# Tuning an antibody Fv against a DUF3224 domain-containing protein

Target, a DUF3224 domain-containing protein from Actinomycetes: MTNTFTMRTWDEKVVSGPEDGPRYAHAHATFTYSGLIEGESACDYLLYYPGEGYTGSPQTAPGFERIEGSVDGRKGSFVIRHDVAYGADGIRGTFTVVEGSGTGELAGLSGTGTIGGVSETVNYTFDHRL

Starting antibody Fv: VH: QVQLQESGPGLVAPSQSLSITCTVSGFSSDVLFVNWVRQPPGKGLEWLGMIIFGDVSSYNSALKSRLSISKDNSKSQVFLKMNSLHTDDTARYYCARRVSLDKIYWGQGTTLTVSS VL: DIVLTQSPASLSASVGETVTITCRASGNINDLVAWYQQKQGKSPQLLVYYSDDLADGVPSRFSGSGSGTQYSLKINSLQPEDFGSYYCQHVTLFSTTFGGGTKLEIK

Predicted complex (target, then binder):
Amino acid sequence: MTNTFTMRTWDEKVVSGPEDGPRYAHAHATFTYSGLIEGESACDYLLYYPGEGYTGSPQTAPGFERIEGSVDGRKGSFVIRHDVAYGADGIRGTFTVVEGSGTGELAGLSGTGTIGGVSETVNYTFDHRL
Amino acid sequence: QVQLQESGPGLVAPSQSLSITCTVSGFSSDVLFVNWVRQPPGKGLEWLGMIIFGDVSSYNSALKSRLSISKDNSKSQVFLKMNSLHTDDTARYYCARRVSLDKIYWGQGTTLTVSS
Amino acid sequence: DIVLTQSPASLSASVGETVTITCRASGNINDLVAWYQQKQGKSPQLLVYYSDDLADGVPSRFSGSGSGTQYSLKINSLQPEDFGSYYCQHVTLFSTTFGGGTKLEIK
């Protein structure tokens, strides 16, 4: 089983600071999940840029993502909190299920995972308990 | 069916600016991870830059000062703009979308000639 | 910036021979290497990704290998359709680069 998610949309806007200098941006992204997790999601990141452009420090972005679909065949929705990093080896990060966020058959869901990739398709791991 | 199609002016004078359009079809997503690559006659492939996601783009450092890549998600198009053209910019220009390490889609390319 | 040095620049060989093309990187590229075949007048076609994984539909006579800064594409038992140009590519999230290419011609 190949666990992947694929980026579908990315909408980013500066919410504080000048566009050509140090600033915070909100990014709203949507993804499609395959594998252990199947479904659609929306993720909201807060991005910090220390200067002009998109390259530079910090290379990390905290985010919350709501996923609707199934985990191992059990239907519902849940929220994960994750940190994404950009580096020479691409996208990488970790995530944790937000306590109490599961609905439907996913009520009580907990777990952690990792992500990694160099393209619009990103691999994930998910160690979950229900 | 996935298809990428480049279109451009064909012939441009030196010192002028270039705009080439890549139209991307067959995806239900935003325009993501689209690369521009050129190939001068009889020579190798040269990466120019890419749209990664959102408005985030990256450029070949040697050409960065002359390049701008932008997109229009509503039309599923990516635009390559290049200023201060030289005859050395004569090449076939390709767009390509990498979906994963093992899956990349190329356009057929469009020829640009820079000549007086 | 990573530079890829590809050799040889050109190569003549006969049908049935085995050839090897090399790609040397100016720094460690962690197996993030793709190989392409390009026929004259056509777009490049992916042969190998992640150093040694064959793309779908690519004949098993093609193989990739290497690690760190040194990578190779090997073509066993050349067929008439294998003549053309070959390129290595380093793939990252933010950028990419190509080797200078190898033109493989029939002897």

The site on the target includes strand residues M7 to W10, Y86, I91 and T121, along with loop residues Y54, G87 to G90 and V118 to E120. Numbering runs sequentially along each chain, with no antibody scheme applied.

All structures and binding effects here are computed, and none has been tested by experiment. Each mutant is compared with the parent, the best design so far. Antibody residues are marked heavy-chain or light-chain.

## Heavy-chain R97K + L101S

In CDR-H3, heavy-chain R97 forms a salt bridge with target E120, and heavy-chain L101 rests against target V118. Briefly, what does R97K + L101S do to binding?

Prediction: It impairs it, so the parent stays.

Lysine keeps the salt bridge, but serine hardly reaches V118, and heavy-chain F53 loses target M7. Reduced hydrophobic contact is a plausible cause, though the two changes cannot be separated.

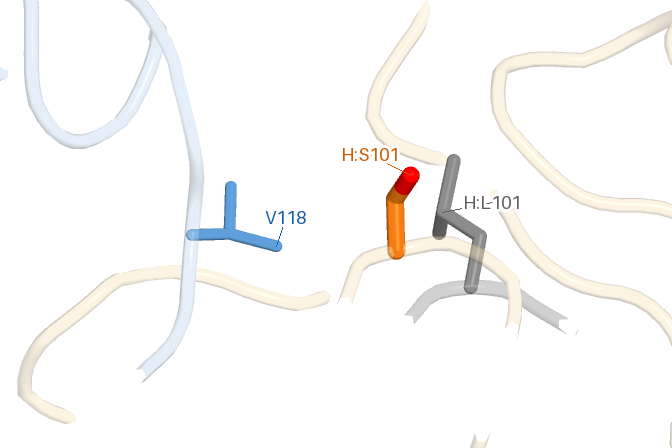
Heavy-chain L101S beside target V118, with the old side chain gray, the new one orange and target residues blue. In every panel, a dashed line is a polar contact in that particular model; the text follows the consensus of the predictions, so the two can differ.

## Heavy-chain S100D

Heavy-chain S100, in CDR-H3, only grazes target S119 and T121. Should S100D be avoided?

Prediction: Not necessarily; it is neutral, and the parent stays.

Aspartate leans on T121 but finds no charged partner, which may be why it adds nothing.

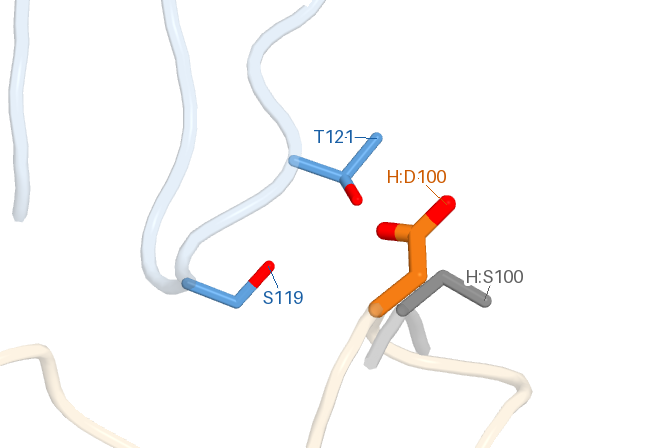
Heavy-chain S100D with target S119 and T121.

## Heavy-chain R97Y

Heavy-chain R97 pairs its positive charge with target E120. Can you tell whether R97Y damages the interface?

Prediction: Yes, binding likely suffers, and the change is dropped.

Tyrosine touches and hydrogen-bonds to E120, but a neutral hydroxyl probably cannot replace the salt bridge. New contacts appear elsewhere, while heavy-chain S28 and S29 let go of target R8.

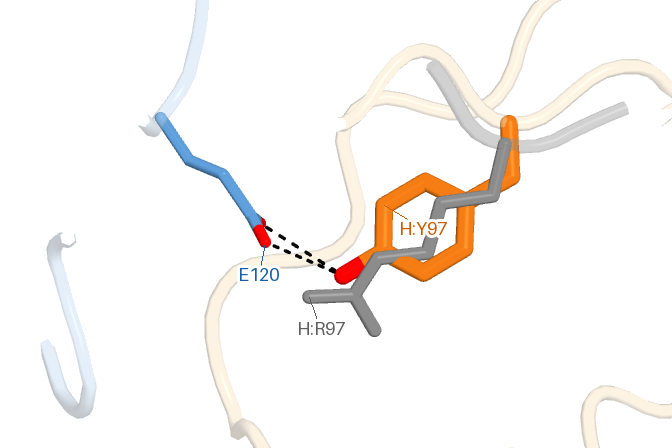
Heavy-chain R97Y with target E120.

## Heavy-chain D30T

In CDR-H1, heavy-chain D30 makes a backbone-to-backbone hydrogen bond with target R8, lies against T9 and bonds to the backbone of W10. Would the D30T mutant bind better or worse than the parent?

Prediction: Far worse, so aspartate stays.

Threonine keeps the R8 and T9 contacts and adds a bond to the R8 backbone, but the W10 bond disappears. A carboxylate accepts hydrogen bonds well from backbone amides, and it probably anchors this loop to the strand in a way threonine cannot.

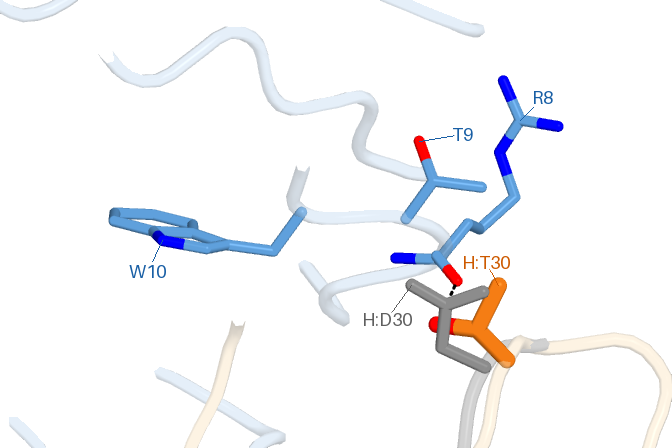
Heavy-chain D30T with target R8, T9 and W10.

## Heavy-chain R98K

Heavy-chain R98, in CDR-H3, has only glancing contact with target S119 and E120. Does R98K make the association less stable?

Prediction: No, stability is about the same, and the parent stays.

Lysine bonds to the V118 backbone and settles against S119. Both side chains are long and positive, which may make them interchangeable here.

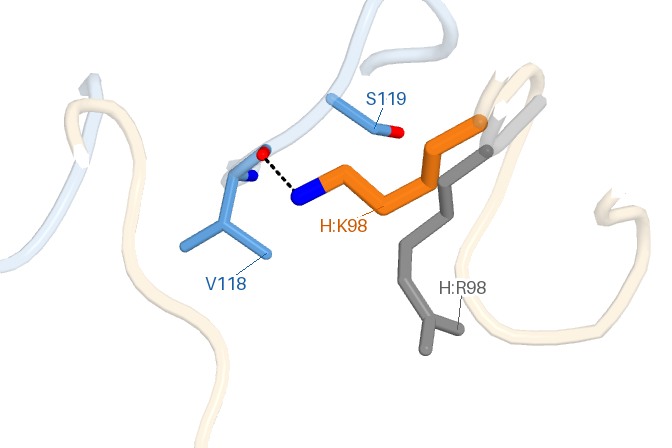
Heavy-chain R98K with target V118 and S119.

## Heavy-chain S100R

The small heavy-chain S100 just brushes target S119 and T121. Hypothetically, would S100R make binding worse or better?

Prediction: Neither, so serine stays.

Arginine rests on T121, as aspartate does. With opposite charges giving the same outcome, charge seems to matter little at this position.

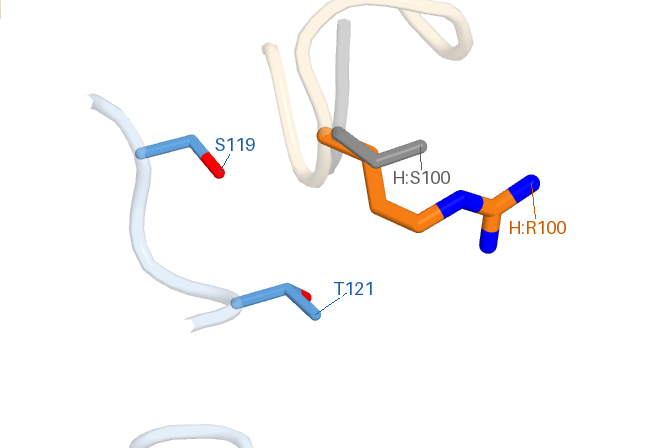
Heavy-chain S100R with target S119 and T121.

## Heavy-chain V99N

Heavy-chain V99, in CDR-H3, sits against target E120 while its backbone hydrogen-bonds to S119 and T121. In short, how does V99N affect binding?

Prediction: It weakens it, and valine stays.

Asparagine preserves these contacts and even adds a hydrogen bond to E120, so the contacts do not explain the loss. Perhaps β-branched valine better supports an extended backbone.

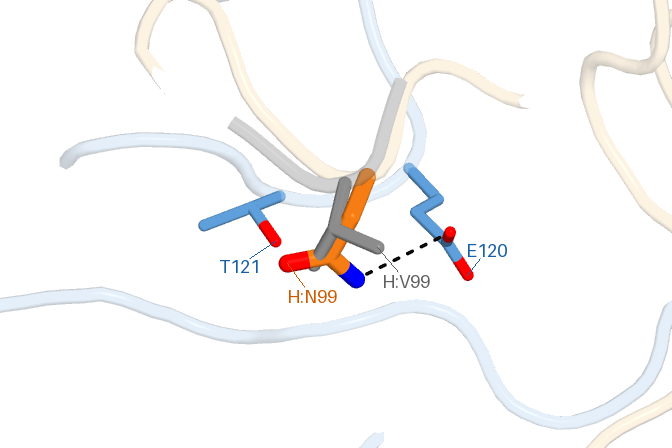
Heavy-chain V99N with target E120 and T121.

## Light-chain L32F

Light-chain L32, in CDR-L1, makes hydrophobic contact with target V118. Should L32F be avoided?

Prediction: Yes, binding drops, so the parent stays.

Phenylalanine still touches V118, leaving no obvious cause. Its rigid ring may fit the space less well than leucine.

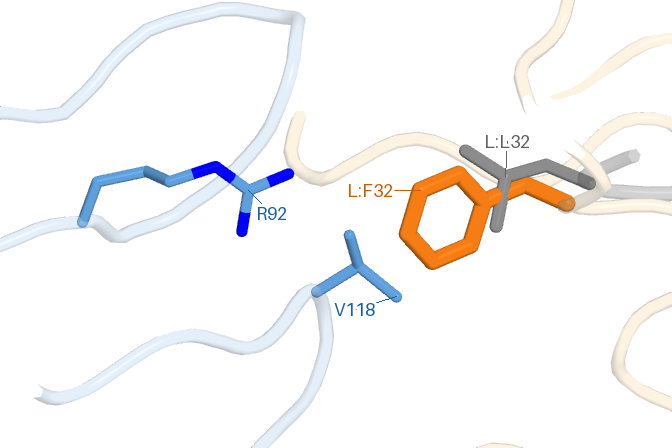
Light-chain L32F with target R92 and V118.

## Heavy-chain D30T + R98F

Heavy-chain D30 holds the target strand from R8 to W10, while heavy-chain R98 skims S119 and E120. Would you say D30T + R98F damages the interface?

Prediction: Yes, binding likely suffers badly, and neither change is kept.

The modeled complex is too uncertain for its contacts to be read. D30T alone already brings a large predicted loss, so the role of R98F remains unknown.

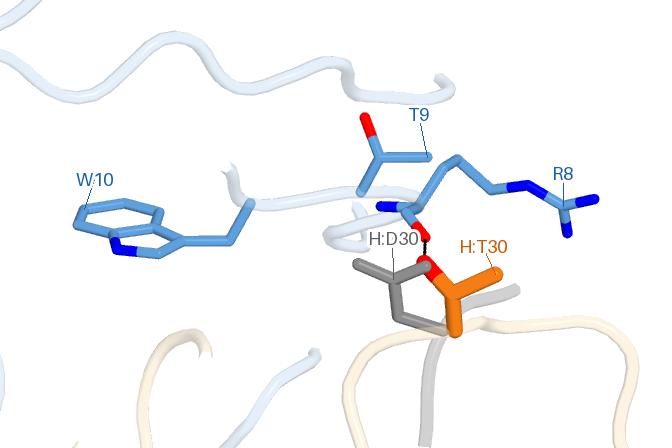
Heavy-chain D30T with target R8, T9 and W10.

## Heavy-chain L101M + light-chain T92N

Heavy-chain L101 lies against target V118, and light-chain T92, in CDR-L3, makes only faint contact with A88 and V118. Would the L101M + T92N mutant bind better or worse than the parent?

Prediction: Better, and it becomes the new parent.

Methionine maintains the V118 contact, while asparagine touches A88 and hydrogen-bonds to the backbones of A88 and G90. Light-chain F94 also shifts from target Y86 to S57. An amide suits a loop with accessible backbone groups, but either change could account for the gain.

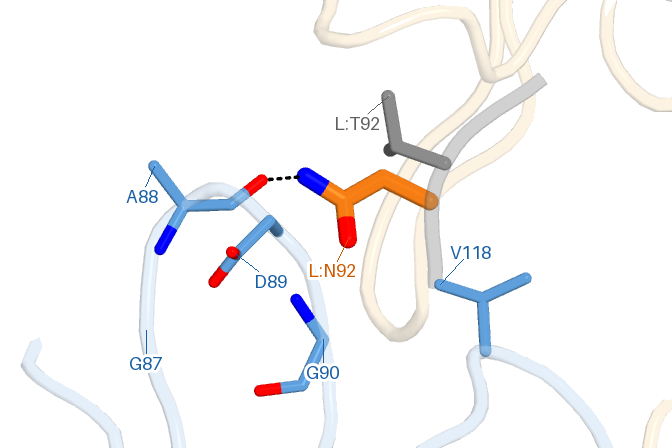
Light-chain T92N with target G87 to G90 and V118.

## Heavy-chain L32K + F33L

In the parent's CDR-H1, heavy-chain L32 touches target M7, and heavy-chain F33 spans M7, S119 and E120. Does L32K + F33L destabilize the association?

Prediction: Yes, it becomes far less stable, and the parent stays.

Lysine keeps M7 and gains a salt bridge to E120, while the new leucine touches only E120. Despite added contacts elsewhere, heavy-chain S29 and D30 lose contacts with target R8 and T9. That loosening and the missing aromatic ring may both contribute.

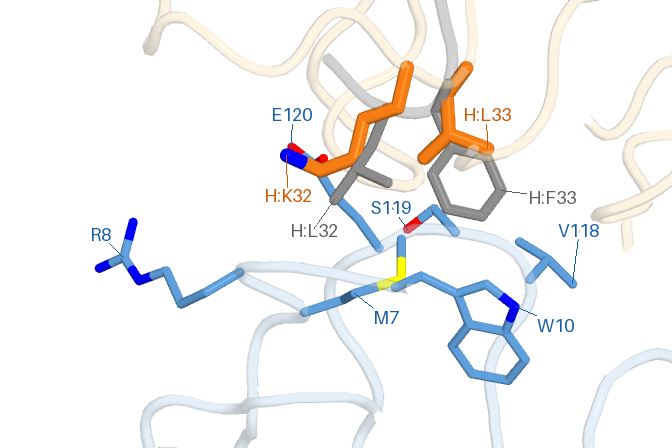
Heavy-chain L32K + F33L with target M7, R8, W10 and V118 to E120.

## Heavy-chain S100I + light-chain F94V

Heavy-chain S100 now rests on target T121, and light-chain F94, in CDR-L3, meets Y54 and S57. In principle, would S100I + F94V make binding worse or better?

Prediction: Worse, so both are dropped.

Isoleucine stays on T121, but valine contacts G87 and A88 in place of Y54 and S57. The tolerance seen at heavy-chain position 100 points toward the lost ring, though isoleucine is never tried alone.

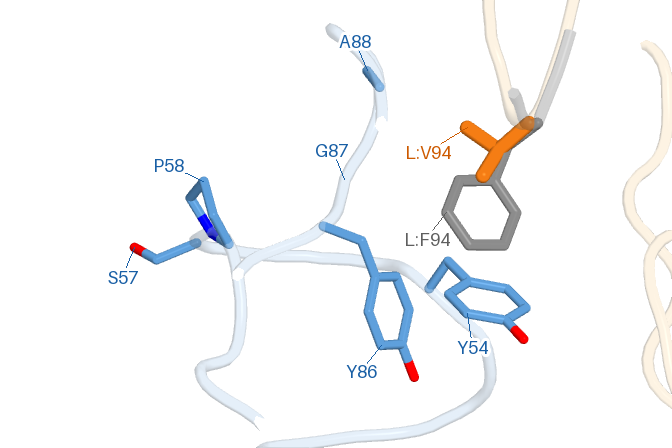
Light-chain F94V with target Y54, S57, P58 and Y86 to A88.

## Heavy-chain L32K + V99Y

Heavy-chain L32 contacts target M7, and heavy-chain V99 runs alongside S119 to T121. Briefly, what does L32K + V99Y do to binding?

Prediction: It impairs it, and the parent stays.

Lysine trades M7 for a salt bridge with E120. Tyrosine retains valine's contacts and reaches target T6. Heavy-chain S29 and D30 again lose contacts with R8 and T9, hinting that L32K pulls CDR-H1 out of place, although neither mutant isolates it.

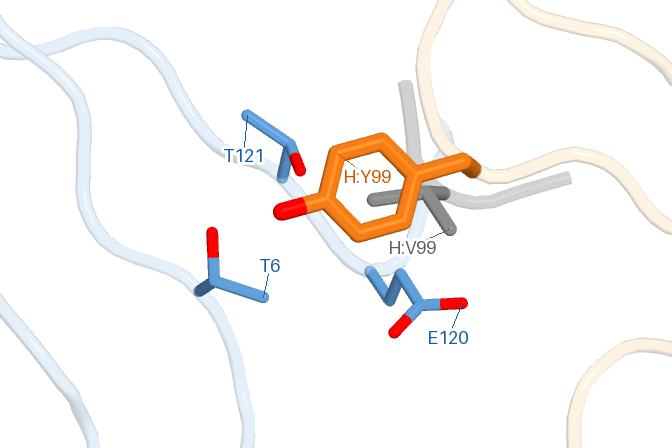
Heavy-chain V99Y with target T6, E120 and T121.

## Heavy-chain S58A

Heavy-chain S58, in CDR-H2, has no lasting contact with the target. Should S58A be avoided?

Prediction: Not necessarily; it is neutral, and serine stays.

Alanine also stays clear of the target, so the hydroxyl probably contributes little.

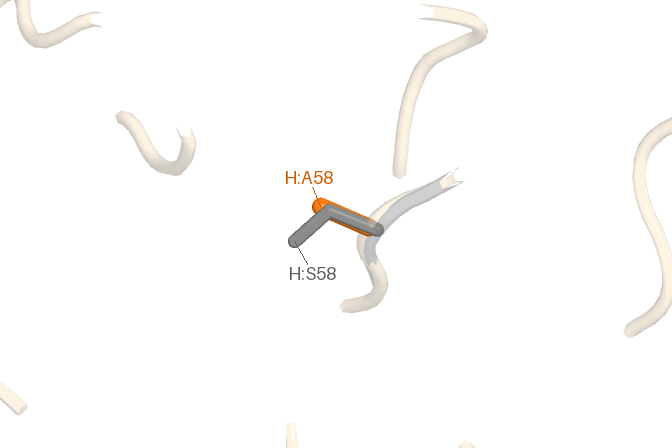
Heavy-chain S58A, with no target residue near enough to show.

## Light-chain A55L

Light-chain A55, in CDR-L2, makes no persistent contact with the target. Can you tell whether A55L damages the interface?

Prediction: No, it likely benefits binding, and this mutant becomes the parent.

Leucine does not engage the target either. Elsewhere, heavy-chain L32 gains contact with target E120, and light-chain F94 moves from S57 back to Y86. The effect is presumably indirect, perhaps through packing within the antibody, but the contacts do not establish a cause.

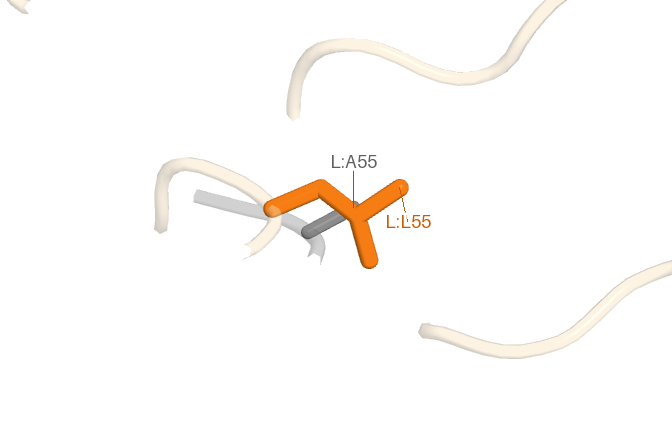
Light-chain A55L, with no target residue near enough to show.

## Heavy-chain V56G

Heavy-chain V56, in CDR-H2, leans on target Y54. Would the V56G mutant bind better or worse than the parent?

Prediction: Better, so the change is kept.

Glycine scarcely touches Y54, and heavy-chain I52 takes over that contact. A few others lapse, including heavy-chain L32 with target E120 and heavy-chain S100 with T121. Removing the side chain may let CDR-H2 settle more comfortably against the tyrosine.

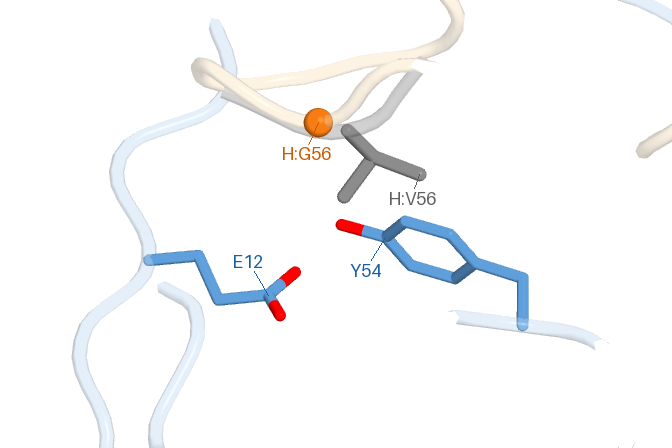
Heavy-chain V56G with target E12 and Y54.

## The resulting design

The best design combines heavy-chain V56G + L101M with light-chain A55L + T92N. It is predicted to bind far better than the starting Fv, and its interface is modeled with confidence.

Final sequence: VH: QVQLQESGPGLVAPSQSLSITCTVSGFSSDVLFVNWVRQPPGKGLEWLGMIIFGDGSSYNSALKSRLSISKDNSKSQVFLKMNSLHTDDTARYYCARRVSMDKIYWGQGTTLTVSS VL: DIVLTQSPASLSASVGETVTITCRASGNINDLVAWYQQKQGKSPQLLVYYSDDLLDGVPSRFSGSGSGTQYSLKINSLQPEDFGSYYCQHVNLFSTTFGGGTKLEIK

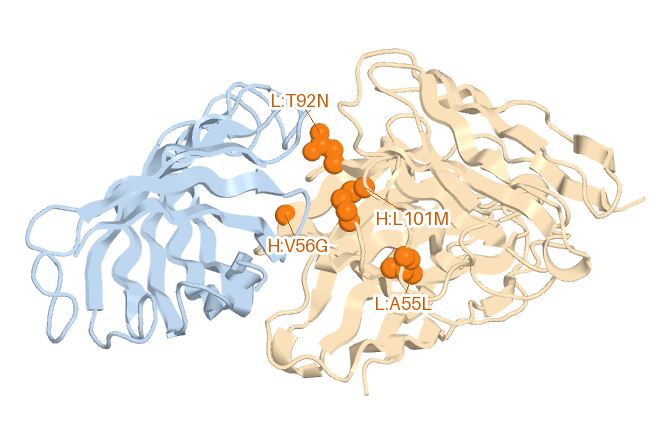
The final complex, with the target pale blue, the antibody pale orange and side chains that differ from the start as orange spheres.

## What this target wants from a binder

Along the target's M7 to W10 strand, the predictions favor aspartate at heavy-chain 30, bonded to the backbone, with heavy-chain L32, F33 and F53 covering M7.

At the target's V118 to T121 stretch, they favor arginine at heavy-chain 97 to pair with E120 and valine at heavy-chain 99, whose backbone bonds to the target's. V118 appears to suit aliphatic partners, such as methionine at heavy-chain 101 and leucine at light-chain 32.

Around target Y54 and Y86 to I91, the favored design has an aromatic ring at light-chain 94, leucine at light-chain 93 and asparagine at light-chain 92, which ends up bonded to the G87 backbone. Glycine is preferred at heavy-chain 56, and leucine at light-chain 55, away from the interface. Heavy-chain 58, 98 and 100 tolerate the single changes tried.

The predictions argue against heavy-chain D30T most strongly, and also against heavy-chain R97Y, heavy-chain V99N and light-chain L32F. Combinations that remove the ring of heavy-chain F33 or light-chain F94, or put serine at heavy-chain 101, fare poorly too. A new hydrogen bond or salt bridge is no guarantee of better predicted binding, especially when the hold on the target's R8 to W10 strand slips.